# Designing a nanobody against a DUF503 protein

A tryptophan sits just past the end of a helix in the DUF503 domain-containing protein from a Chloroflexota bacterium, where it begins a short, glycine-rich loop. This helix and loop form the main part of the site considered here. All structures and binding effects are computed, not measured, and may be mistaken.

Target sequence: MPIGVLTLHLHLDWSTSLKDKRRAIRPLIQRLQREFNISVAEMDYLDDPRQALIACAHISNDANHTHRTLTKVARWVETHWGDGYIADERIELL

Starting nanobody: QVQLVESGGGLVQAEGSLRLSCLVSGDISSIEILGWYRQAPGKQREFVARINSEGKTIYADSVRGRFTISKDNSKKTLYLQMGSLQPEDTAVYYCRLVSEEIYWGQGTQVTVSS

This is the structural model for those sequences.
């Protein structure tokens, strides 16, 4: 049973408050949930206004499908999220 | 099949300069974003710089003002001009391409001695 997790380490160098960060991160999470069949949560740096760690989980009966789905998520964030950049990313199949 | 080949790494003294290149080859429908990442021994990989299809650039704070990312679309080549190099810039530098898939190069070593 393939389960995959994409971890996105995001930087928002312009952000100076948690309010600024939430304005950027909350819509991103909501949009990812609408655009993809994934579970999404902010996992770390919760008190840091300039960083976020986002985890995206996907399950299917095909490991290649799960990997491609999570790759598409990472690509979508890179090309459509304008409030920052991906500092690092990693896909792990469980 | 898509390949990213980095070159231009090497040993340089502090305050020196290097220019990295990344040649993109293979069947690619589009080049949306090109970027540089680096990984020092015992550390996580970190973002350095990226450039999109329209030429807009983003830099990590640690390199802003010292590094310049650029590209030559006709040669399918990404560049990183690195100036005012310091020992903490020592790392393997990786090229990254965002297209229909995400591709990584093999990396090129940059070593800055004091």
């Amino acid at each position: 049973m393939p389960i995959g997790v994409l971890t996105l380490h995001l930087h928002l160098d312009w952000s100076t408050s948690l309010k600024d960060k939430r304005r950027a991160i909350r819509p991103l999470i909501q949009r990812l949930q609408r655009e993809f069949n994934i579970s999404v949560a902010e996992m770390d740096y919760l008190d840091d206004p300039r960083q976020a760690l986002i985890a995206c989980a996907h399950i299917s009966n095909d490991a290649n499908h799960t990997h491609r789905t999570l790759t598409k998520v990472a690509r979508w964030v890179e090309t459509h999220w304008g409030d920052g950049y991906i500092a690092d990313e990693r896909i792990e199949l469980l | 099949q898509v390949q990213l080949v980095e070159s231009g790494g090497g040993l340089v003294q502090a305050e020196g300069s290097l220019r990295l290149s990344c040649l993109v080859s293979g069947d690619i429908s589009s080049i949306e974003i090109l970027g540089w990442y680096r990984q020092a021994p015992g550390k996580q990989r970190e973002f350095v710089a990226r450039i999109n299809s329209e030429g807009k650039t983003i830099y990590a704070d640690s390199v802003r003002g010292r590094f310049t990312i650029s590209k030559d679309n006709s040669k399918k080549t990404l560049y990183l001009q690195m100036g005012s190099l310091q020992p903490e810039d020592t790392a393997v530098y990786y090229c990254r391409l965002v297209s229909e898939e995400i591709y990584w190069g093999q990396g090129t070593q940059v070593t800055v001695s004091s």

Residues are numbered sequentially along each chain, not by an antibody scheme. Every edit is to the nanobody, whose binding loops are CDR1, CDR2 and CDR3. Each candidate is made from the best design so far and compared with it.

## CDR1 and CDR2

What does I28V+R50K+Y59A do to a starting design whose contacts cannot be reliably predicted?

The candidate ranks higher and becomes the best design so far. K50 in CDR2 forms a salt bridge with target E78, while V28 in CDR1 and A59 in CDR2 make no consistent contact. Lysine may fit beside this glutamate better than arginine does, but removing bulk at the other positions could also matter.

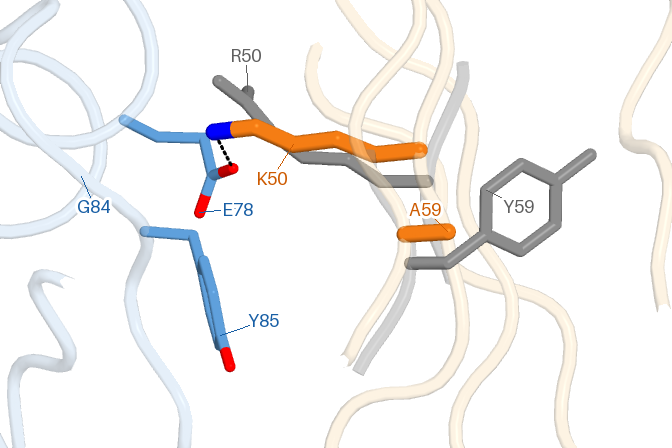
R50K and Y59A beside target E78, G84 and Y85, with old side chains gray, new ones orange and target residues blue. The close-ups each come from a single predicted structure, whose polar contacts are dashed; the discussion ignores those that don't recur across predictions.

## Along the target helix

I33 in CDR1 rests against target E78, while in CDR3 E100 grazes target R75 and I102 packs against it. How does I33V+E100D+I102V fare?

Predicted affinity falls sharply, and the nanobody can no longer be placed reliably. Each edit removes one carbon while keeping the side chain's character, so lost reach is a possible cause.

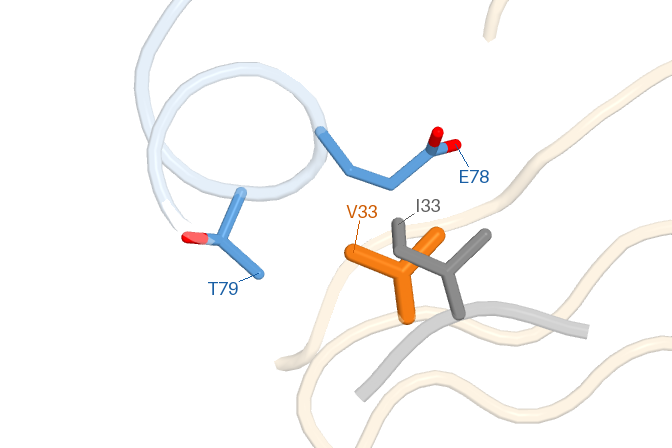
I33V beside target E78 and T79.

What follows from S30N+I33L in CDR1, where S30 has no regular partner and I33 lies against target E78?

This candidate ranks lower, with no dependable binding arrangement. Leucine is the same size as isoleucine but branches farther from the backbone. The contacts do not reveal whether that change or the asparagine is responsible.

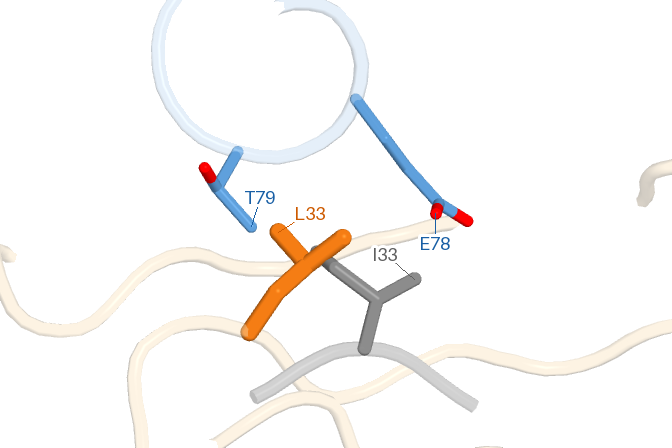
I33L near target E78 and T79.

K56 in CDR2 makes no lasting contact, and I102 leans on target R75. What is the effect of K56H+I102V?

Computed binding goes down a long way, and the model settles on no clear complex. Valine offers less packing surface and histidine is usually uncharged, but their effects cannot be separated.

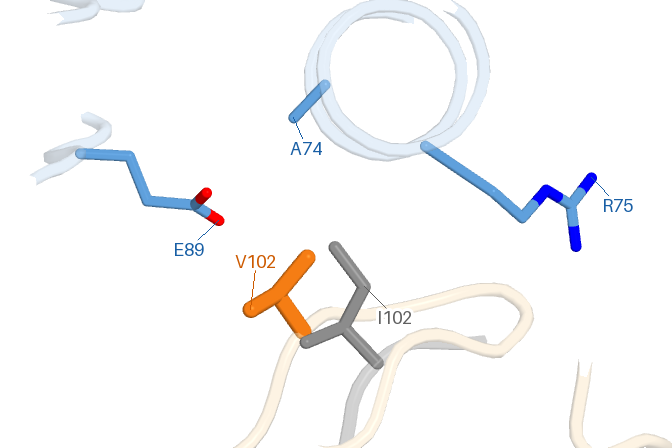
I102V with target A74, R75 and E89.

With I33 still against target E78 and I102 against target R75, how does I33L+I102V compare?

Predicted affinity rises greatly, and both edits are carried forward in the best design so far. The nanobody shifts: L33 packs against target E78 and T79, while V102 only brushes target R75. The binder's K50 now donates hydrogen bonds to the backbone of target E78, W81 and G84. In exchange, the binder gives up salt bridges from E32 to target R75 and from R45 to target D88, and a hydrogen bond from Y37 to the backbone of target I86.

A helix end exposes carbonyl oxygens that suit lysine's positive tip, so the gain plausibly comes from seating K50 there. Both edits also appear in lower-ranking candidates, which suggests that their value depends on what accompanies them.

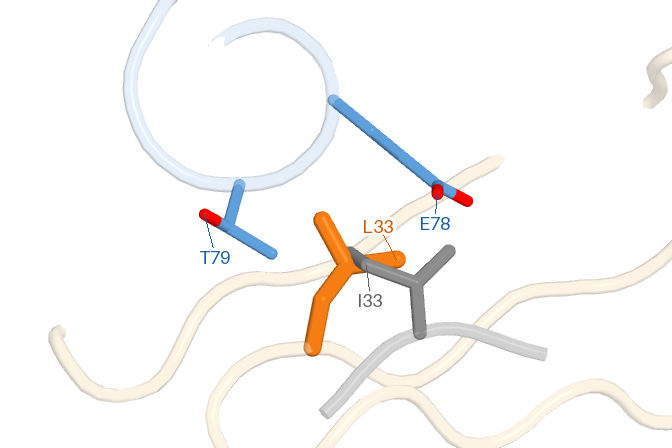
I33L next to target E78 and T79.

## The helix end and the glycine loop

L33 contacts target E78 and T79, I58 in CDR2 covers target G82 and G84, and V98 in CDR3 meets target T79. What comes of L33P+I58L+V98I?

The modelled interaction gets much weaker, and the nanobody moves again. P33 lies against target R75 and E78, L58 against target G84 and Y85, and I98 against target A74, R75 and E78. Some polar contacts are gained, including the salt bridge from K50 to target E78, but binder E32, K56 and A60 lose their packing on target T79, G82 and Y85, respectively. A close fit around the helix end seems worth more than those gains.

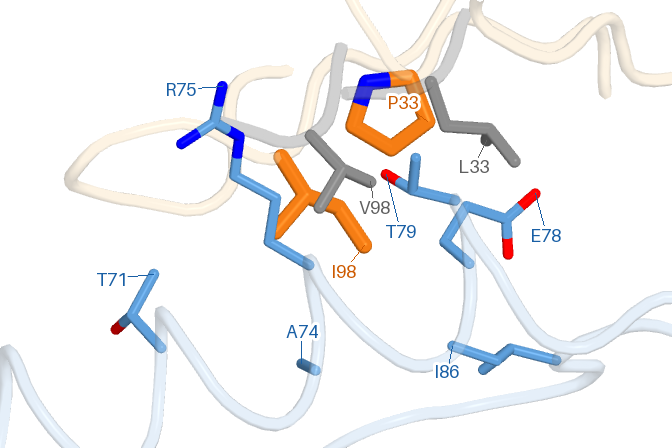
V98I and L33P with target T71, A74, R75, E78, T79 and I86, the old binder overlaid on the new pose.

What happens with K50R+V98Y, given that K50 bonds to the backbone of target E78, W81 and G84, and V98 rests on target T79?

The candidate ranks far lower and has no credible placement. Arginine keeps the charge, but its broad, flat tip may not fit where lysine's does. Tyrosine could also crowd the helix.

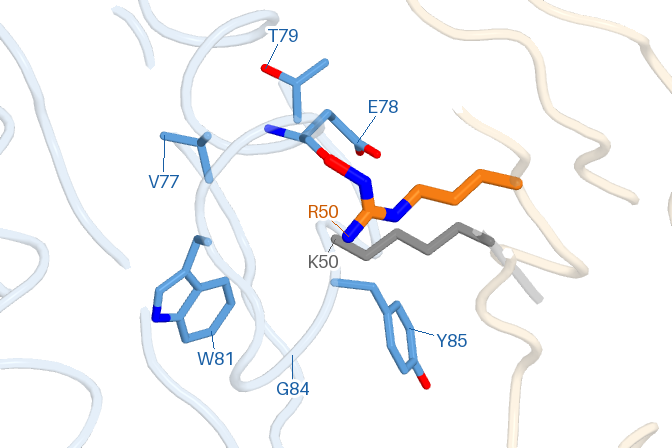
K50R among target V77, E78, T79, W81, G84 and Y85.

E32 in CDR1 touches target T79, K50 holds the target backbone, and I58 lies over the target's loop glycines. Where does E32A+K50R+I58N rank?

It ranks far lower, leaving the binding geometry uncertain. Arginine is again a suspect, though alanine also trims a packing side chain, and asparagine puts a polar group where a nonpolar one sat.

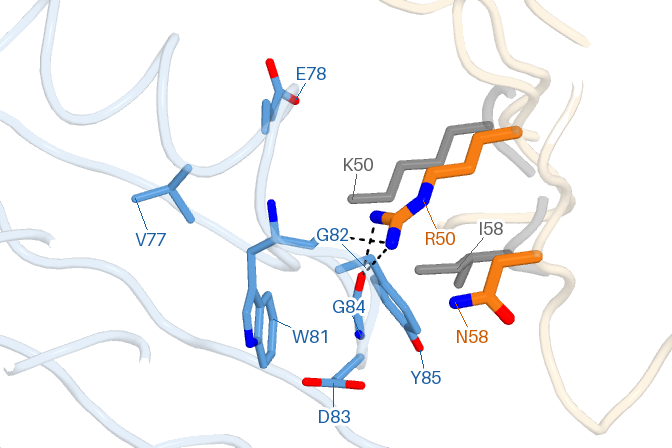
K50R and I58N with target V77, E78 and W81 through Y85.

How does the design respond to N52I+I58R+V98I, when N52 in CDR2 skims target T79, V98 packs against it, and I58 meets target G82 and G84?

Computed binding goes down steeply, and no trustworthy complex emerges. Glycines leave the backbone open to close packing, which a long, charged arginine may do poorly. The two new isoleucines might also crowd target T79.

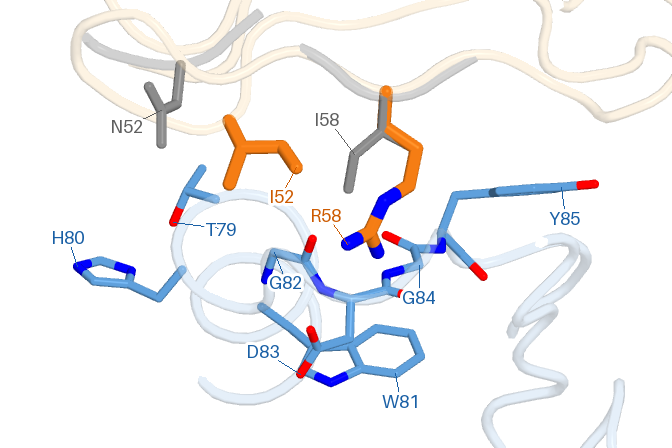
I58R and N52I with target T79 through Y85, the variant overlaid on the earlier pose.

Both L33 and V98 press against target T79, and L33 also reaches target E78. What does L33S+V98H change?

Predicted affinity falls substantially, with the nanobody's position unresolved. Both edits replace nonpolar side chains with polar ones, probably weakening the packing around the threonine.

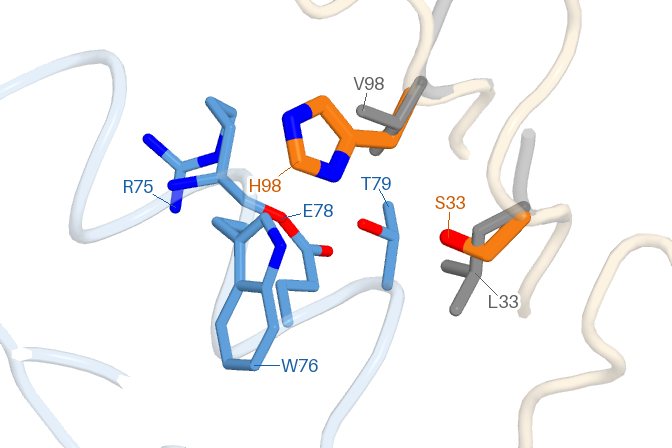
V98H and L33S with target R75, W76, E78 and T79, the variant overlaid on the earlier pose.

What about L33Y+I58M, replacing the leucine on target E78 and T79 and the isoleucine on target G82 and G84?

The modelled interaction becomes far weaker, and new contacts cannot be assigned. A tyrosine ring may be too large beside the helix, while flexible methionine may cover the loop less firmly.

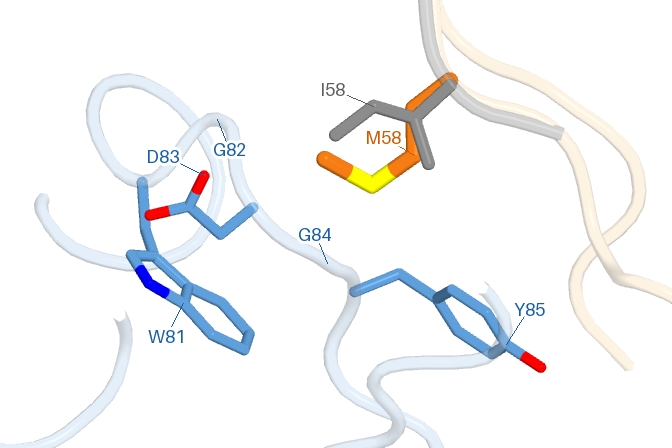
I58M with target W81 through Y85, the variant overlaid on the earlier pose.

I58 sits on the target's loop glycines and V98 on target T79. Which way does I58T+V98Y move the prediction?

Computed binding goes down markedly, without a well-defined complex. Threonine keeps isoleucine's branching but is smaller and more polar. V98Y again accompanies a large loss, consistent with crowding, though it is not tested alone.

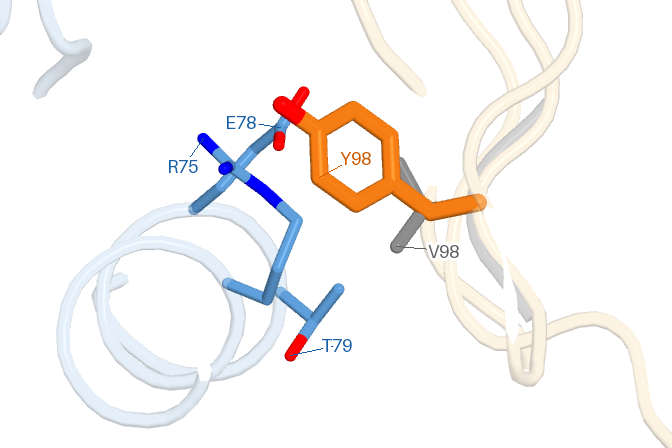
V98Y with target R75, E78 and T79, the variant overlaid on the earlier pose.

What results from L33Y+V102Y, where L33 lies on target E78 and T79, and V102 just reaches target R75?

Predicted affinity falls heavily, and the model cannot place the nanobody with any certainty. One or both aromatic rings may need more room than the helix face allows.

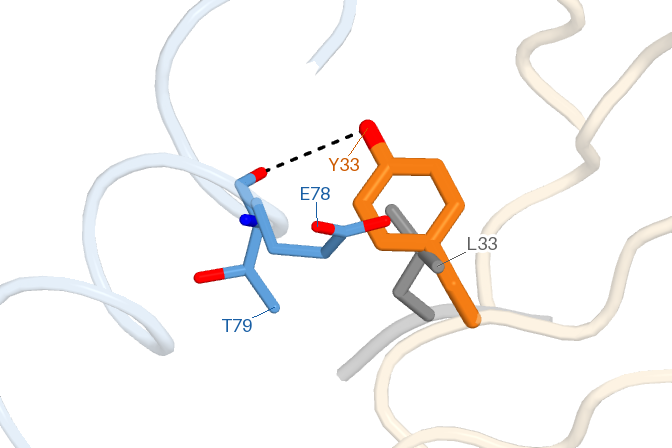
L33Y beside target E78 and T79.

How does L33F+I58L perform, with L33 starting against target E78 and T79, and I58 against target G82 and G84?

This candidate ranks much lower and finds no reliable seat on the target. Both positions remain hydrophobic, so size or shape probably matters at one or both.

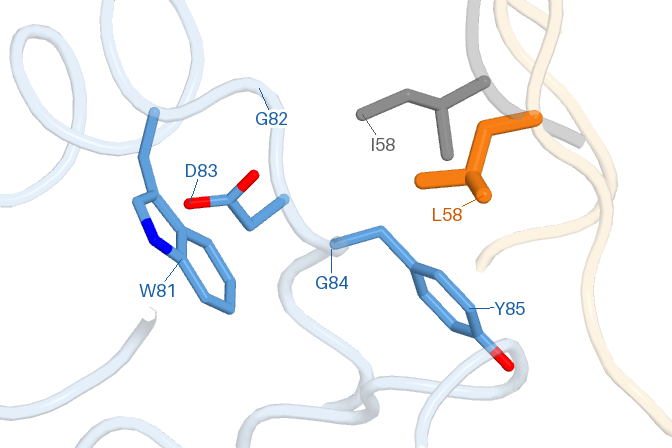
I58L with target W81 through Y85.

## The charged residues of the helix

R96 in CDR3 forms a salt bridge with target E78 while lying close to the like-charged target R75, and L33 rests on target E78 and T79. What does L33R+R96M do?

The modelled interaction gets much weaker, with no settled arrangement. Methionine removes a possible repulsion but cannot form the salt bridge, and arginine at position 33 probably disturbs the packing that leucine provides.

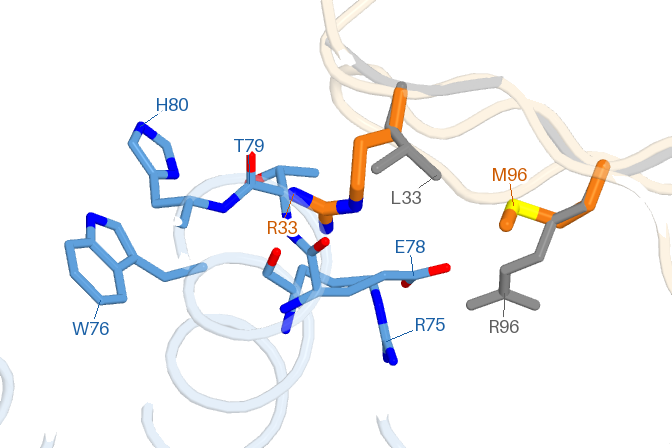
L33R and R96M with target R75, W76, E78, T79 and H80, the variant overlaid on the earlier pose.

K50 bonds to the backbone of target E78, W81 and G84, and R96 pairs with the side chain of target E78. How does K50L+R96K compare?

Computed binding goes down sharply, and the complex is left uncertain. Leucine's side chain cannot donate hydrogen bonds, which is a likely cause. Lysine at position 96 keeps the charge but may reach the glutamate less well.

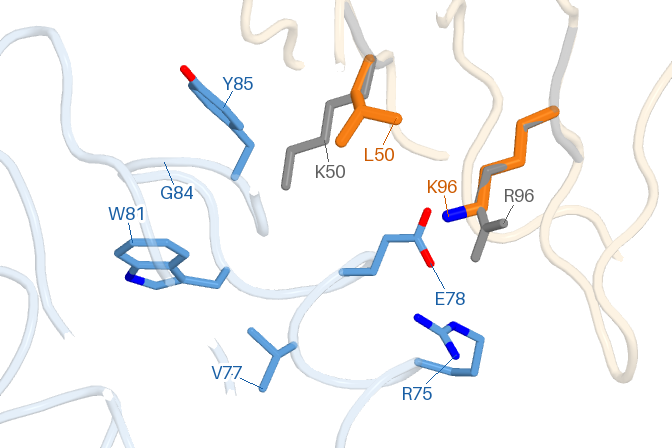
K50L and R96K with target R75, V77, E78, W81, G84 and Y85, the variant overlaid on the earlier pose.

## The whole interface

The best design overall carries I28V+I33L+R50K+Y59A+I102V. It ranks far higher than the start, and its interface is predicted with confidence.

Final nanobody: QVQLVESGGGLVQAEGSLRLSCLVSGDVSSIELLGWYRQAPGKQREFVAKINSEGKTIAADSVRGRFTISKDNSKKTLYLQMGSLQPEDTAVYYCRLVSEEVYWGQGTQVTVSS

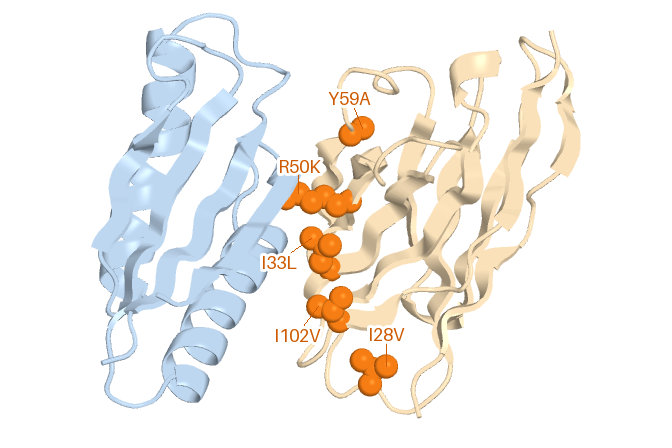
The final complex, with the target pale blue, the binder pale orange and the side chains that differ from the start as orange spheres.

The predictions favor a binder that fits closely around the target's helix end and glycine loop. Lysine at position 50 bonds to the backbone of target E78, W81 and G84, and arginine at 96 pairs with target E78. Branched, nonpolar side chains supply the packing: leucine at 33 on target E78 and T79, valine at 98 on target T79, and isoleucine at 58 over target G82 and G84. Leucine at 33 is favored together with valine at 102.

At the edges, binder E32 rests on target T79 and K56 bonds to the backbone of target G82. In the framework, F47 and A60 lie against target Y85, and D61 meets target D13.

The predictions disfavor candidates with arginine or leucine at 50, aromatic or polar side chains at 33 or 98, or any of the replacements tried at 58 or 96. Because those edits come in combinations, no single one can take the blame, but even swaps that preserve charge or hydrophobicity deserve caution at this site.